The site on this target, a type II toxin-antitoxin system HigB family toxin from Duganella, posed a mixed chemical problem. Arginine, lysine and aspartate side chains lay among aromatic and aliphatic ones, so a binder had to cover nonpolar surface while compensating any charges it took out of water.

Target sequence: MQLIATNLLDDFCMRHPNARIPIAHWRKVMAGAFFPDYVHLRRTFRHADYAAPFTIFNVGGNNYRIISRIEYSRDIAQIRWVLTHSEYDKWTRRFLKGEIKS

Starting minibinder, 94 residues: NNSESSDLSEEEKALKDYISIYIHNQINKVFQDLVEAVRKGTLDEKVYKKLEKRLRGLYKLAKAIGDENMQEYIKDKMKHFKKVLKEEEAERAQ

Backbone model:
């Protein structure tokens, strides 16, 4: 799958060096895979969540989240946020309030 | 656990995948209804219980087709949403 905005991964890893290895693993798996839909994607990423239009990946156990918008027909994953656990809790509340733009 | 052998044909596997996609789409509709109710300020115990009952029905369907991954997804999604609502209620009560 083609990854867009991978600079967000690099920027996050500069601020959070302990995220480097698990994010590099996520990046390798995503870049080397083809998923026809979310059901097939979740067979590889069993803890992935969906909050339309976003797919949310657990990375480094429960420590980090990658939030992407995936266009399966185009084989594209656009990275939108890379968050710590506490930042994700705040993001989720903002999402519920309609404060997150697609 | 793969101790229980299932000799599904390619057609049966494709049908199971189609039903799993249907279940996922229905979960998304329930979650969208929950989010809209939160945003409009119309989420109460009655509305929440009704939406939760829809999710339990989808969980039973996922179980019936043997989709353990979808069963886990439904449980995790319900758990996460309850946590977020509880945190919102705690903030408003201060």
């Amino acid at each position: 799958m083609q990854l867009i905005a991978t600079n967000l991964l690099d920027d996050f890893c500069m601020r959070h060096p302990n995220a480097r290895i698990p994010i590099a693993h996520w990046r390798k798996v995503m870049a080397g895979a083809f998923f026809p839909d979310y059901v097939h994607l979740r067979r590889t990423f069993r803890h992935a969540d969906y909050a339309a239009p976003f797919t949310i990946f657990n990375v480094g156990g429960n420590n980090y989240r990658i939030i992407s918008r995936i266009e399966y027909s185009r084989d594209i994953a656009q990275i939108r946020w890379v968050l710590t656990h506490s930042e994700y809790d705040k993001w989720t509340r903002r999402f519920l309030k309609g404060e997150i733009k697609s | 656990n793969n101790s229980e052998s299932s000799d599904l044909s390619e057609e049966e596997k494709a049908l199971k995948d189609y039903i799993s996609i249907y279940i996922h789409n229905q979960i998304n509709k329930v979650f969208q209804d929950l989010v809209e109710a939160v945003r409009k300020g119309t989420l109460d115990e009655k509305v929440y219980k009704k939406l939760e009952k829809r999710l339990r029905g989808l969980y039973k369907l996922a179980k019936a087709i043997g989709d353990e991954n979808m069963q886990e997804y439904i449980k995790d999604k319900m758990k996460h949403f309850k946590k977020v609502l509880k945190e919102e209620e705690a903030e408003r009560a201060q």

All structures and effects on binding were computed, not measured. Each variant was made from and compared with the reference, the best design up to that point.

## K77M

The predicted effect of K77M on binding was strongly negative. Binder Lys77, in helix 3, had formed a salt bridge with target Asp49 and a hydrogen bond to the Tyr50 backbone. Methionine lacks the ammonium group behind both, and the variant could not be placed reliably on the target.

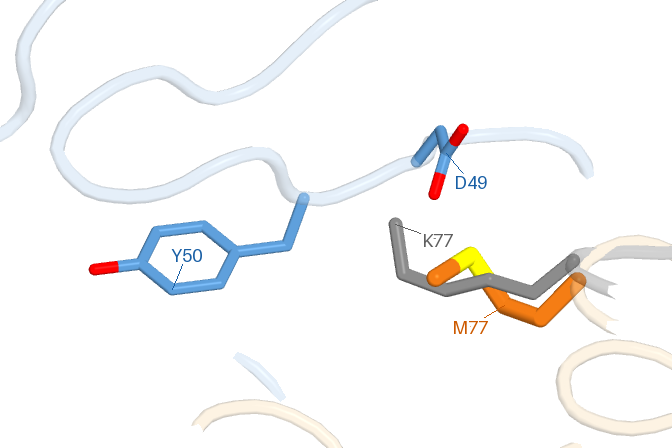
K77M is overlaid on the earlier pose, with the old side chain gray, the new one orange, and target Asp49 and Tyr50 blue. Each close-up shows one of several predicted models, with close polar atoms joined by dashes; the description keeps to bonds found in a majority of the models.

## I21T

Predicted binding held with I21T. Binder Ile21, in helix 1, had rested against target Asp37 and Val39. The smaller threonine kept only the Val39 contact, which apparently sufficed, but the reference retained isoleucine.

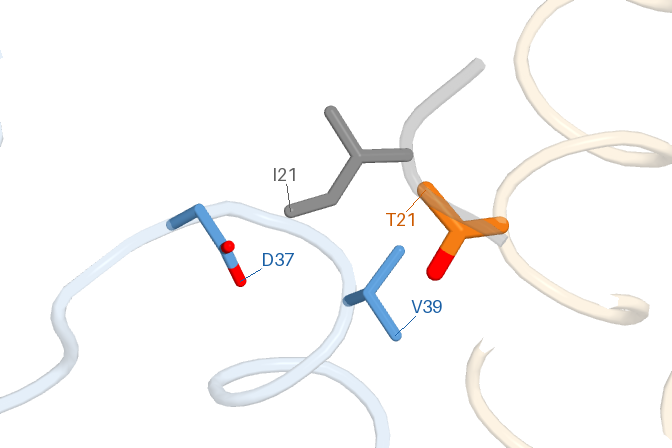
I21T is shown with target Asp37 and Val39.

## K77Q

Against the reference, K77Q was predicted to give a poorer binder. Glutamine only grazed target Asp49, losing the salt bridge and the bond to the Tyr50 backbone. Together with K77M, this suggested that the position needed a positive charge, for which neutral polarity was an incomplete substitute.

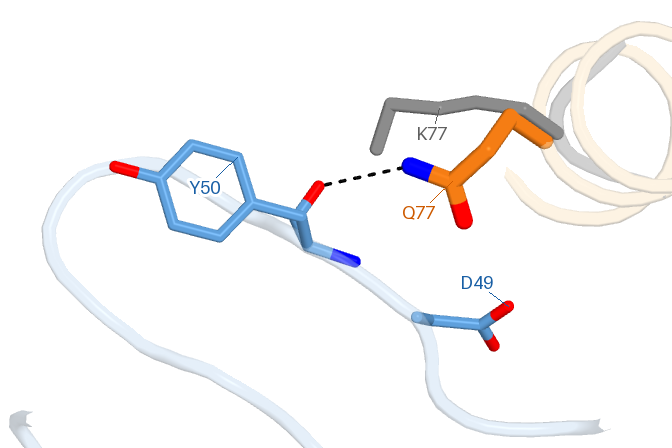
K77Q is shown with target Asp49 and Tyr50.

## K83R

Next to the reference, the K83R variant was predicted to bind better, and it became the new reference. Arginine kept the helix 3 salt bridge to target Asp89 and added packing against it. Elsewhere, binder His24 gained a hydrogen bond to target Tyr38, binder Asp67 paired with target Arg46, and binder Val38 replaced Val84 against target Leu96. The benefit may therefore have been spread across the interface.

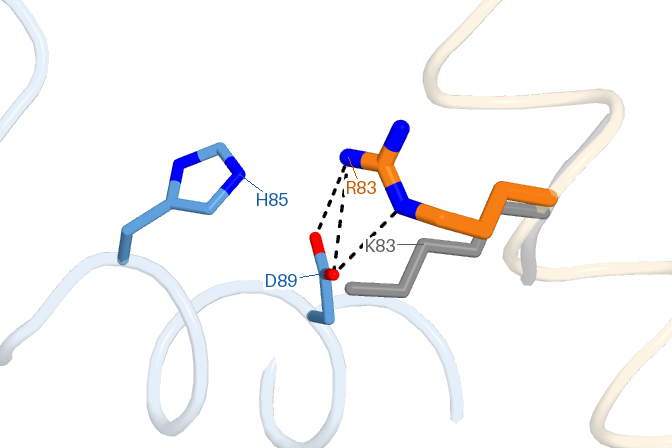
K83R is shown with target His85 and Asp89, the old binder overlaid on the new pose.

## E87F

The computed effect of E87F on binding was neutral. Binder Glu87 had sat near the like charge of target Asp89, whereas phenylalanine lay against Arg93. Any benefit may have been offset by losses elsewhere, including salt bridges from binder Asp67 and Glu91 to target Arg46 and Arg93, respectively.

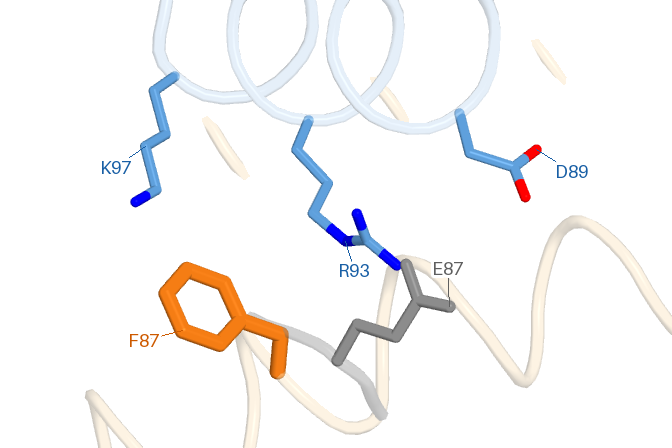
E87F is shown with target Asp89, Arg93 and Lys97.

## E87A

Modelled binding held with E87A. Alanine also removed the negative charge near target Asp89 and contacted Arg93. Since neither a large nor a small nonpolar residue helped, the repulsion probably cost little. Binder Glu87 was retained.

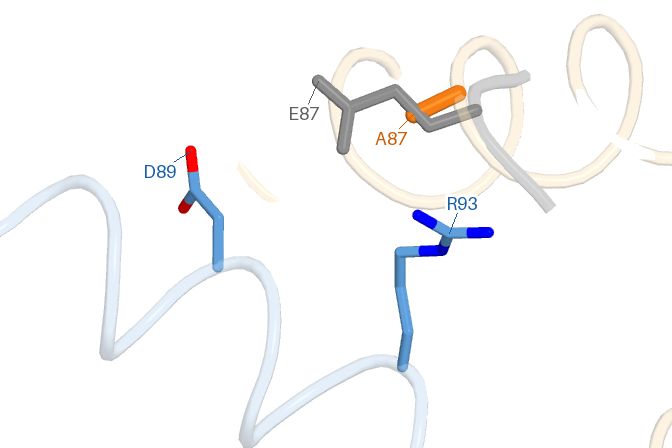
E87A is shown with target Asp89 and Arg93.

## N69V

Against the reference, N69V was predicted to give a better binder, and it was carried forward. In the reference, binder Asn69 of helix 3 had only brushed target His47. Valine nestled against target Arg42 and Arg43, and its backbone hydrogen-bonded to Arg42, so a nonpolar group may have suited the arginines' aliphatic stems.

The pose also shifted, which may have contributed. Binder Asp17, Ser20 and His24 gained contacts with target Arg43, Val39 and Tyr50, respectively. His24 released target Tyr38 and Arg42, and binder Val35 left target Phe95.

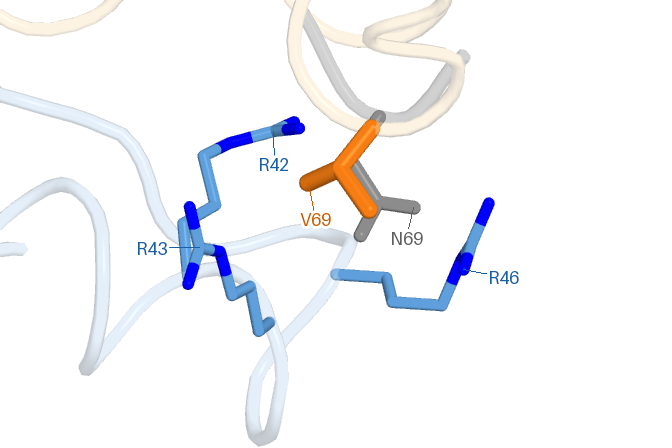
N69V is shown with target Arg42, Arg43 and Arg46, the old binder overlaid on the new pose.

## S3D

The S3D variant was predicted to bind as well as the reference and was not adopted. Neither serine nor aspartate made lasting target contact from this position in the binder's N-terminal loop.

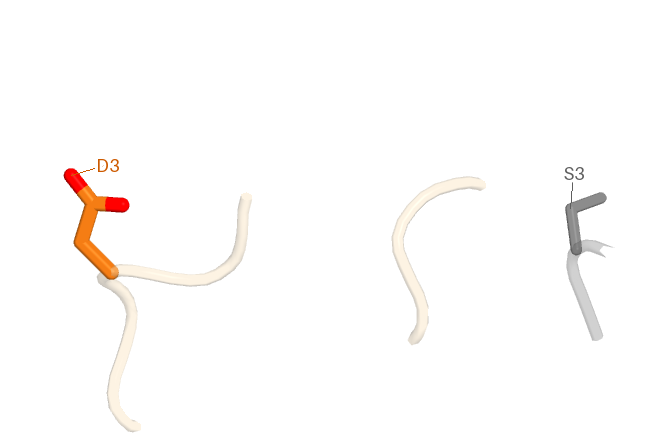
S3D is shown with no target residue nearby, the old binder overlaid on the new pose.

## R39D

The predicted effect of R39D on binding was strongly negative. Binder Arg39, in helix 1, had hydrogen-bonded to the backbone of target Phe95 and Leu96 while lying along Lys97 and Gly98. Aspartate is short and cannot donate hydrogen bonds to backbone carbonyls, which may explain why no dependable bound arrangement emerged.

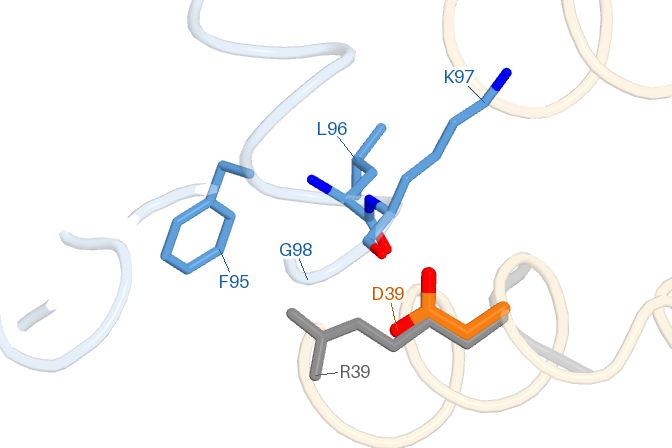
R39D is overlaid on the earlier pose beside target Phe95 through Gly98.

## R39A

Computed binding worsened sharply with R39A. Alanine lost the backbone hydrogen bonds and scarcely reached target Leu96. Binder Tyr73 and Asp76 also lost contacts with target Tyr38 and Arg42, respectively. Removing arginine thus appeared costly even without introducing a negative charge.

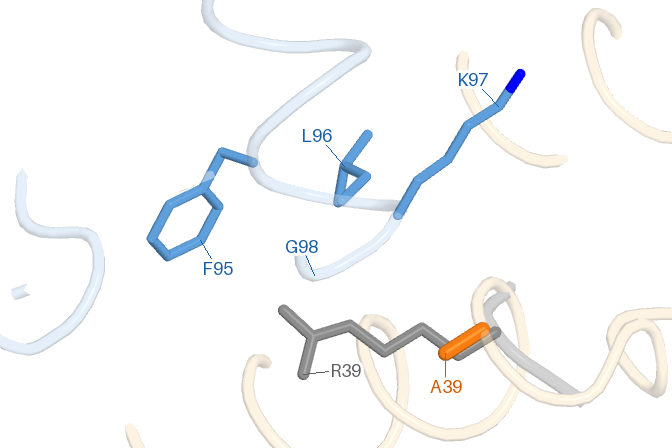
R39A is shown with target Phe95 through Gly98.

## F31K

Against the reference, F31K was predicted to give a far poorer binder. Binder Phe31, in helix 1, had covered target Ala51 and Phe95. Lysine instead formed a salt bridge with target Asp49 and bonded to the Tyr50 backbone, while binder Asp76 lost its bridge to target Arg42. The new polar contacts, with partners also used by binder Lys77, apparently could not repay the lost hydrophobic packing.

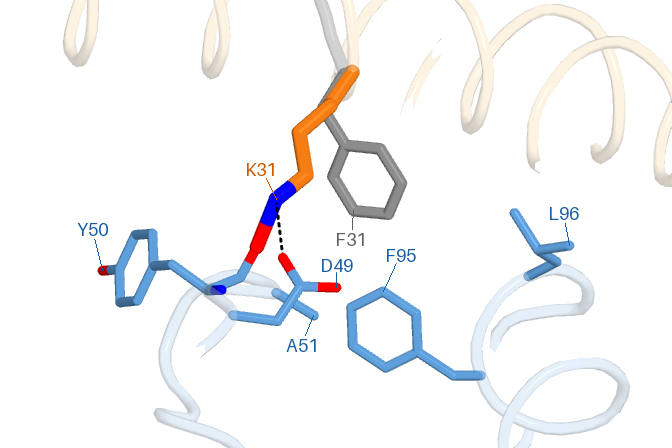
F31K is shown with target Asp49, Tyr50, Ala51 and Phe95.

## H80F

Next to the reference, the H80F variant was predicted to bind better, and it replaced that design. Binder His80, in helix 3, had made only glancing contact with target Asp49 and Thr92, whereas phenylalanine settled against Thr92. Better nonpolar packing plausibly outweighed the contacts lost by binder Tyr73 and Asp76 with target Tyr38 and Arg42.

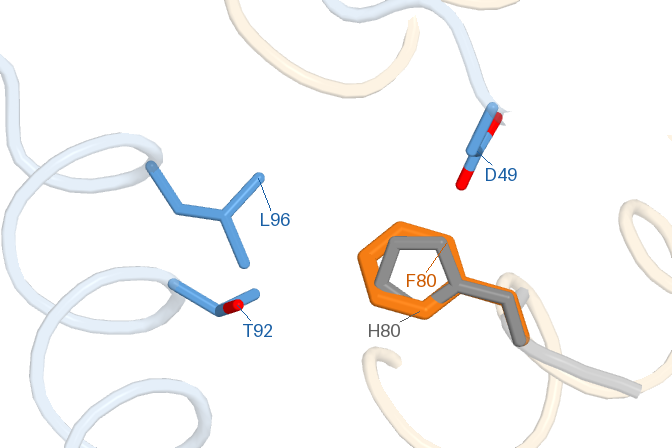
H80F is shown with target Asp49, Thr92 and Leu96.

## R39E

The modelled effect of R39E on binding was negative. Glutamate stayed against target Lys97 and Gly98 but lost arginine's bonds to the Phe95 and Leu96 backbone. The retained packing and a new salt bridge from binder Glu87 to target Arg93 may have made the loss milder than with aspartate or alanine, although the reference had also changed.

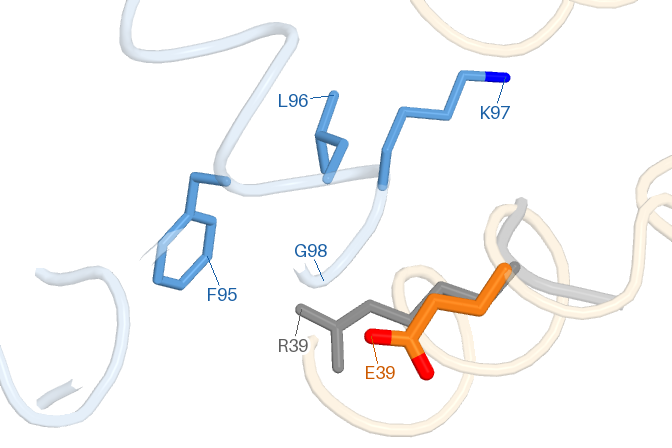
R39E is shown with target Phe95 through Gly98.

## S5D

Predicted binding held with S5D, and the reference was kept. This binder loop position had no stable target contact before or after, leaving the added charge without an interface partner.

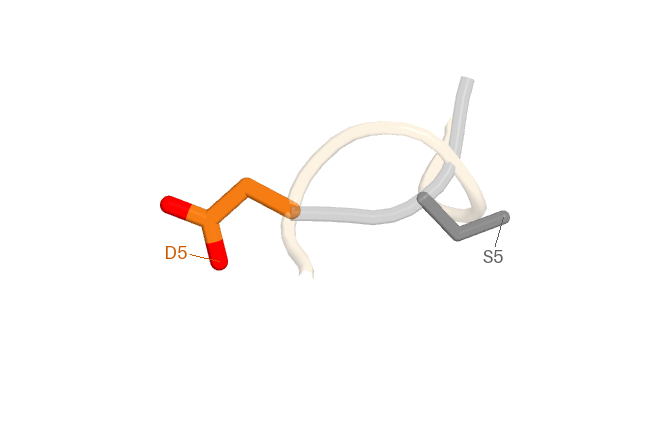
S5D is shown with no target residue nearby, the old binder overlaid on the new pose.

## E4G

Against the reference, E4G was predicted to leave binding essentially unchanged, and it was not adopted. Neither residue engaged the target persistently, so charge and flexibility at this binder loop position seemed unimportant.

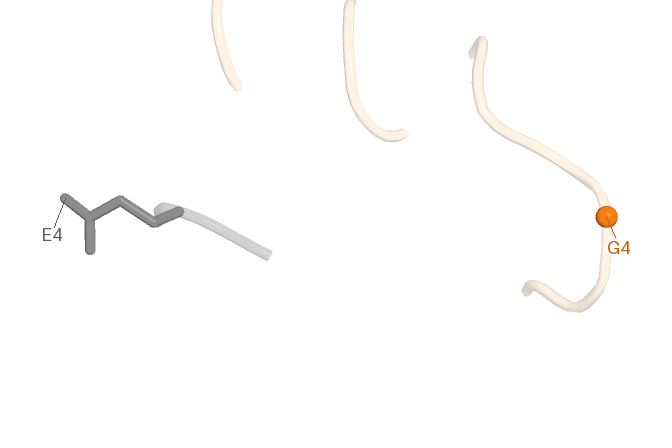
E4G is shown with no target residue nearby, the old binder overlaid on the new pose.

## D17E

The D17E variant was predicted to bind worse than the reference. Binder Asp17, in helix 1, had formed a salt bridge with target Arg43, but glutamate merely skimmed His40 and Arg43. Because charge was conserved, the extra methylene probably put the carboxylate out of position.

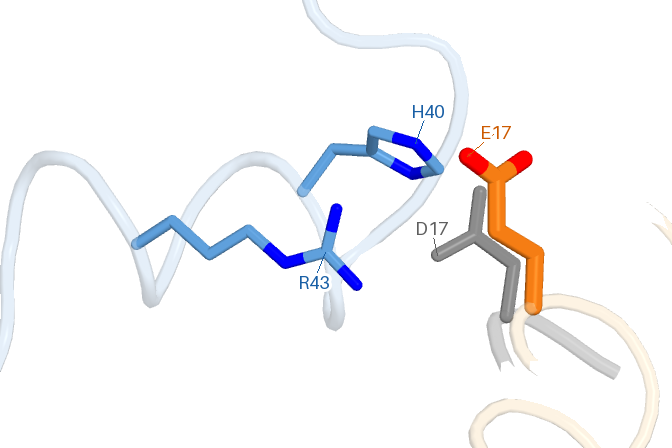
D17E is shown with target His40 and Arg43.

## Y73F

The computed effect of Y73F on binding was neutral, and tyrosine stayed. Without its hydroxyl, this helix 3 ring lost hydrogen bonds to target Asp49 and the Tyr50 backbone but remained against Arg42 and Asp49. New contacts between the ring and target Tyr38, and between binder Phe80 and target Leu96, may have compensated.

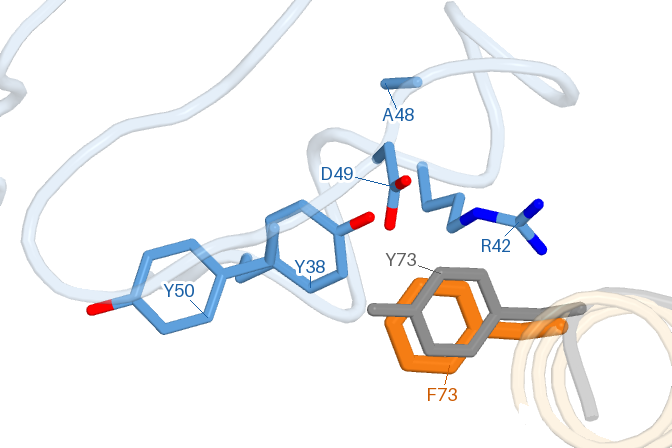
Y73F is shown with target Tyr38, Arg42, Asp49 and Tyr50.

## M70R

Predicted binding worsened greatly with M70R, and the variant's placement was uncertain. Binder Met70, in helix 3, had only lightly touched target Val39 and Arg42, so lost contacts alone did not explain the drop. Repulsion from Arg42 or disturbed packing within the binder may have contributed.

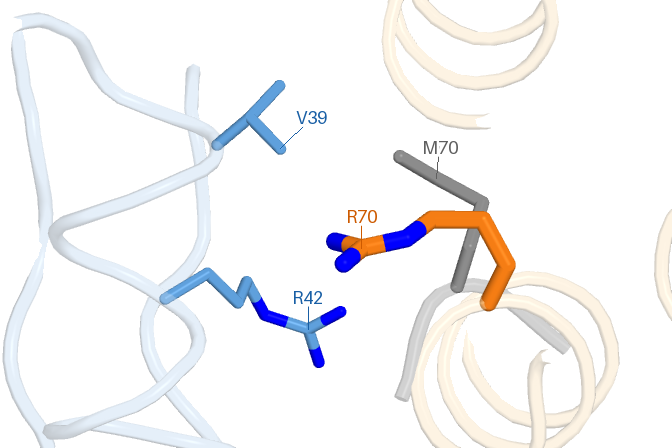
M70R is shown with target Val39 and Arg42.

## Final design and site preferences

The best design carried N69V/H80F/K83R. It was predicted to bind far better than the starting design, with a confidently modelled interface.

Final sequence: NNSESSDLSEEEKALKDYISIYIHNQINKVFQDLVEAVRKGTLDEKVYKKLEKRLRGLYKLAKAIGDEVMQEYIKDKMKFFKRVLKEEEAERAQ

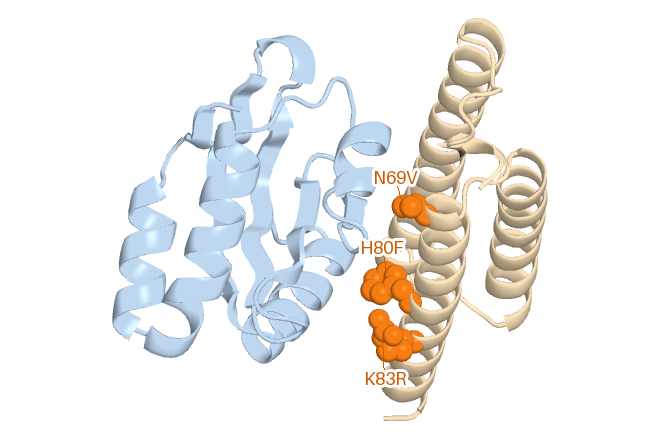
The final complex is shown with the target pale blue, the binder pale orange and the N69V/H80F/K83R side chains as orange spheres.

The predictions favored well-placed charged residues on the binder: Lys77 at target Asp49 and the Tyr50 backbone, Arg39 at the backbone of target Phe95 and Leu96, and the short Asp17 at target Arg43. Arginine was preferred to lysine at binder position 83, opposite target Asp89. Nonpolar binder residues were favored alongside these, with Phe31 on target Ala51 and Phe95, Val69 on target Arg42 and Arg46, and Phe80 on target Thr92. Either aromatic ring tested served at binder position 73, and positions 3, 4, 5, 21 and 87 tolerated the substitutions tried.

The changes to avoid in the binder, according to the predictions, were neutralizing Lys77, truncating Arg39 or reversing its charge, lengthening Asp17, and putting a positive charge in place of Phe31 or Met70.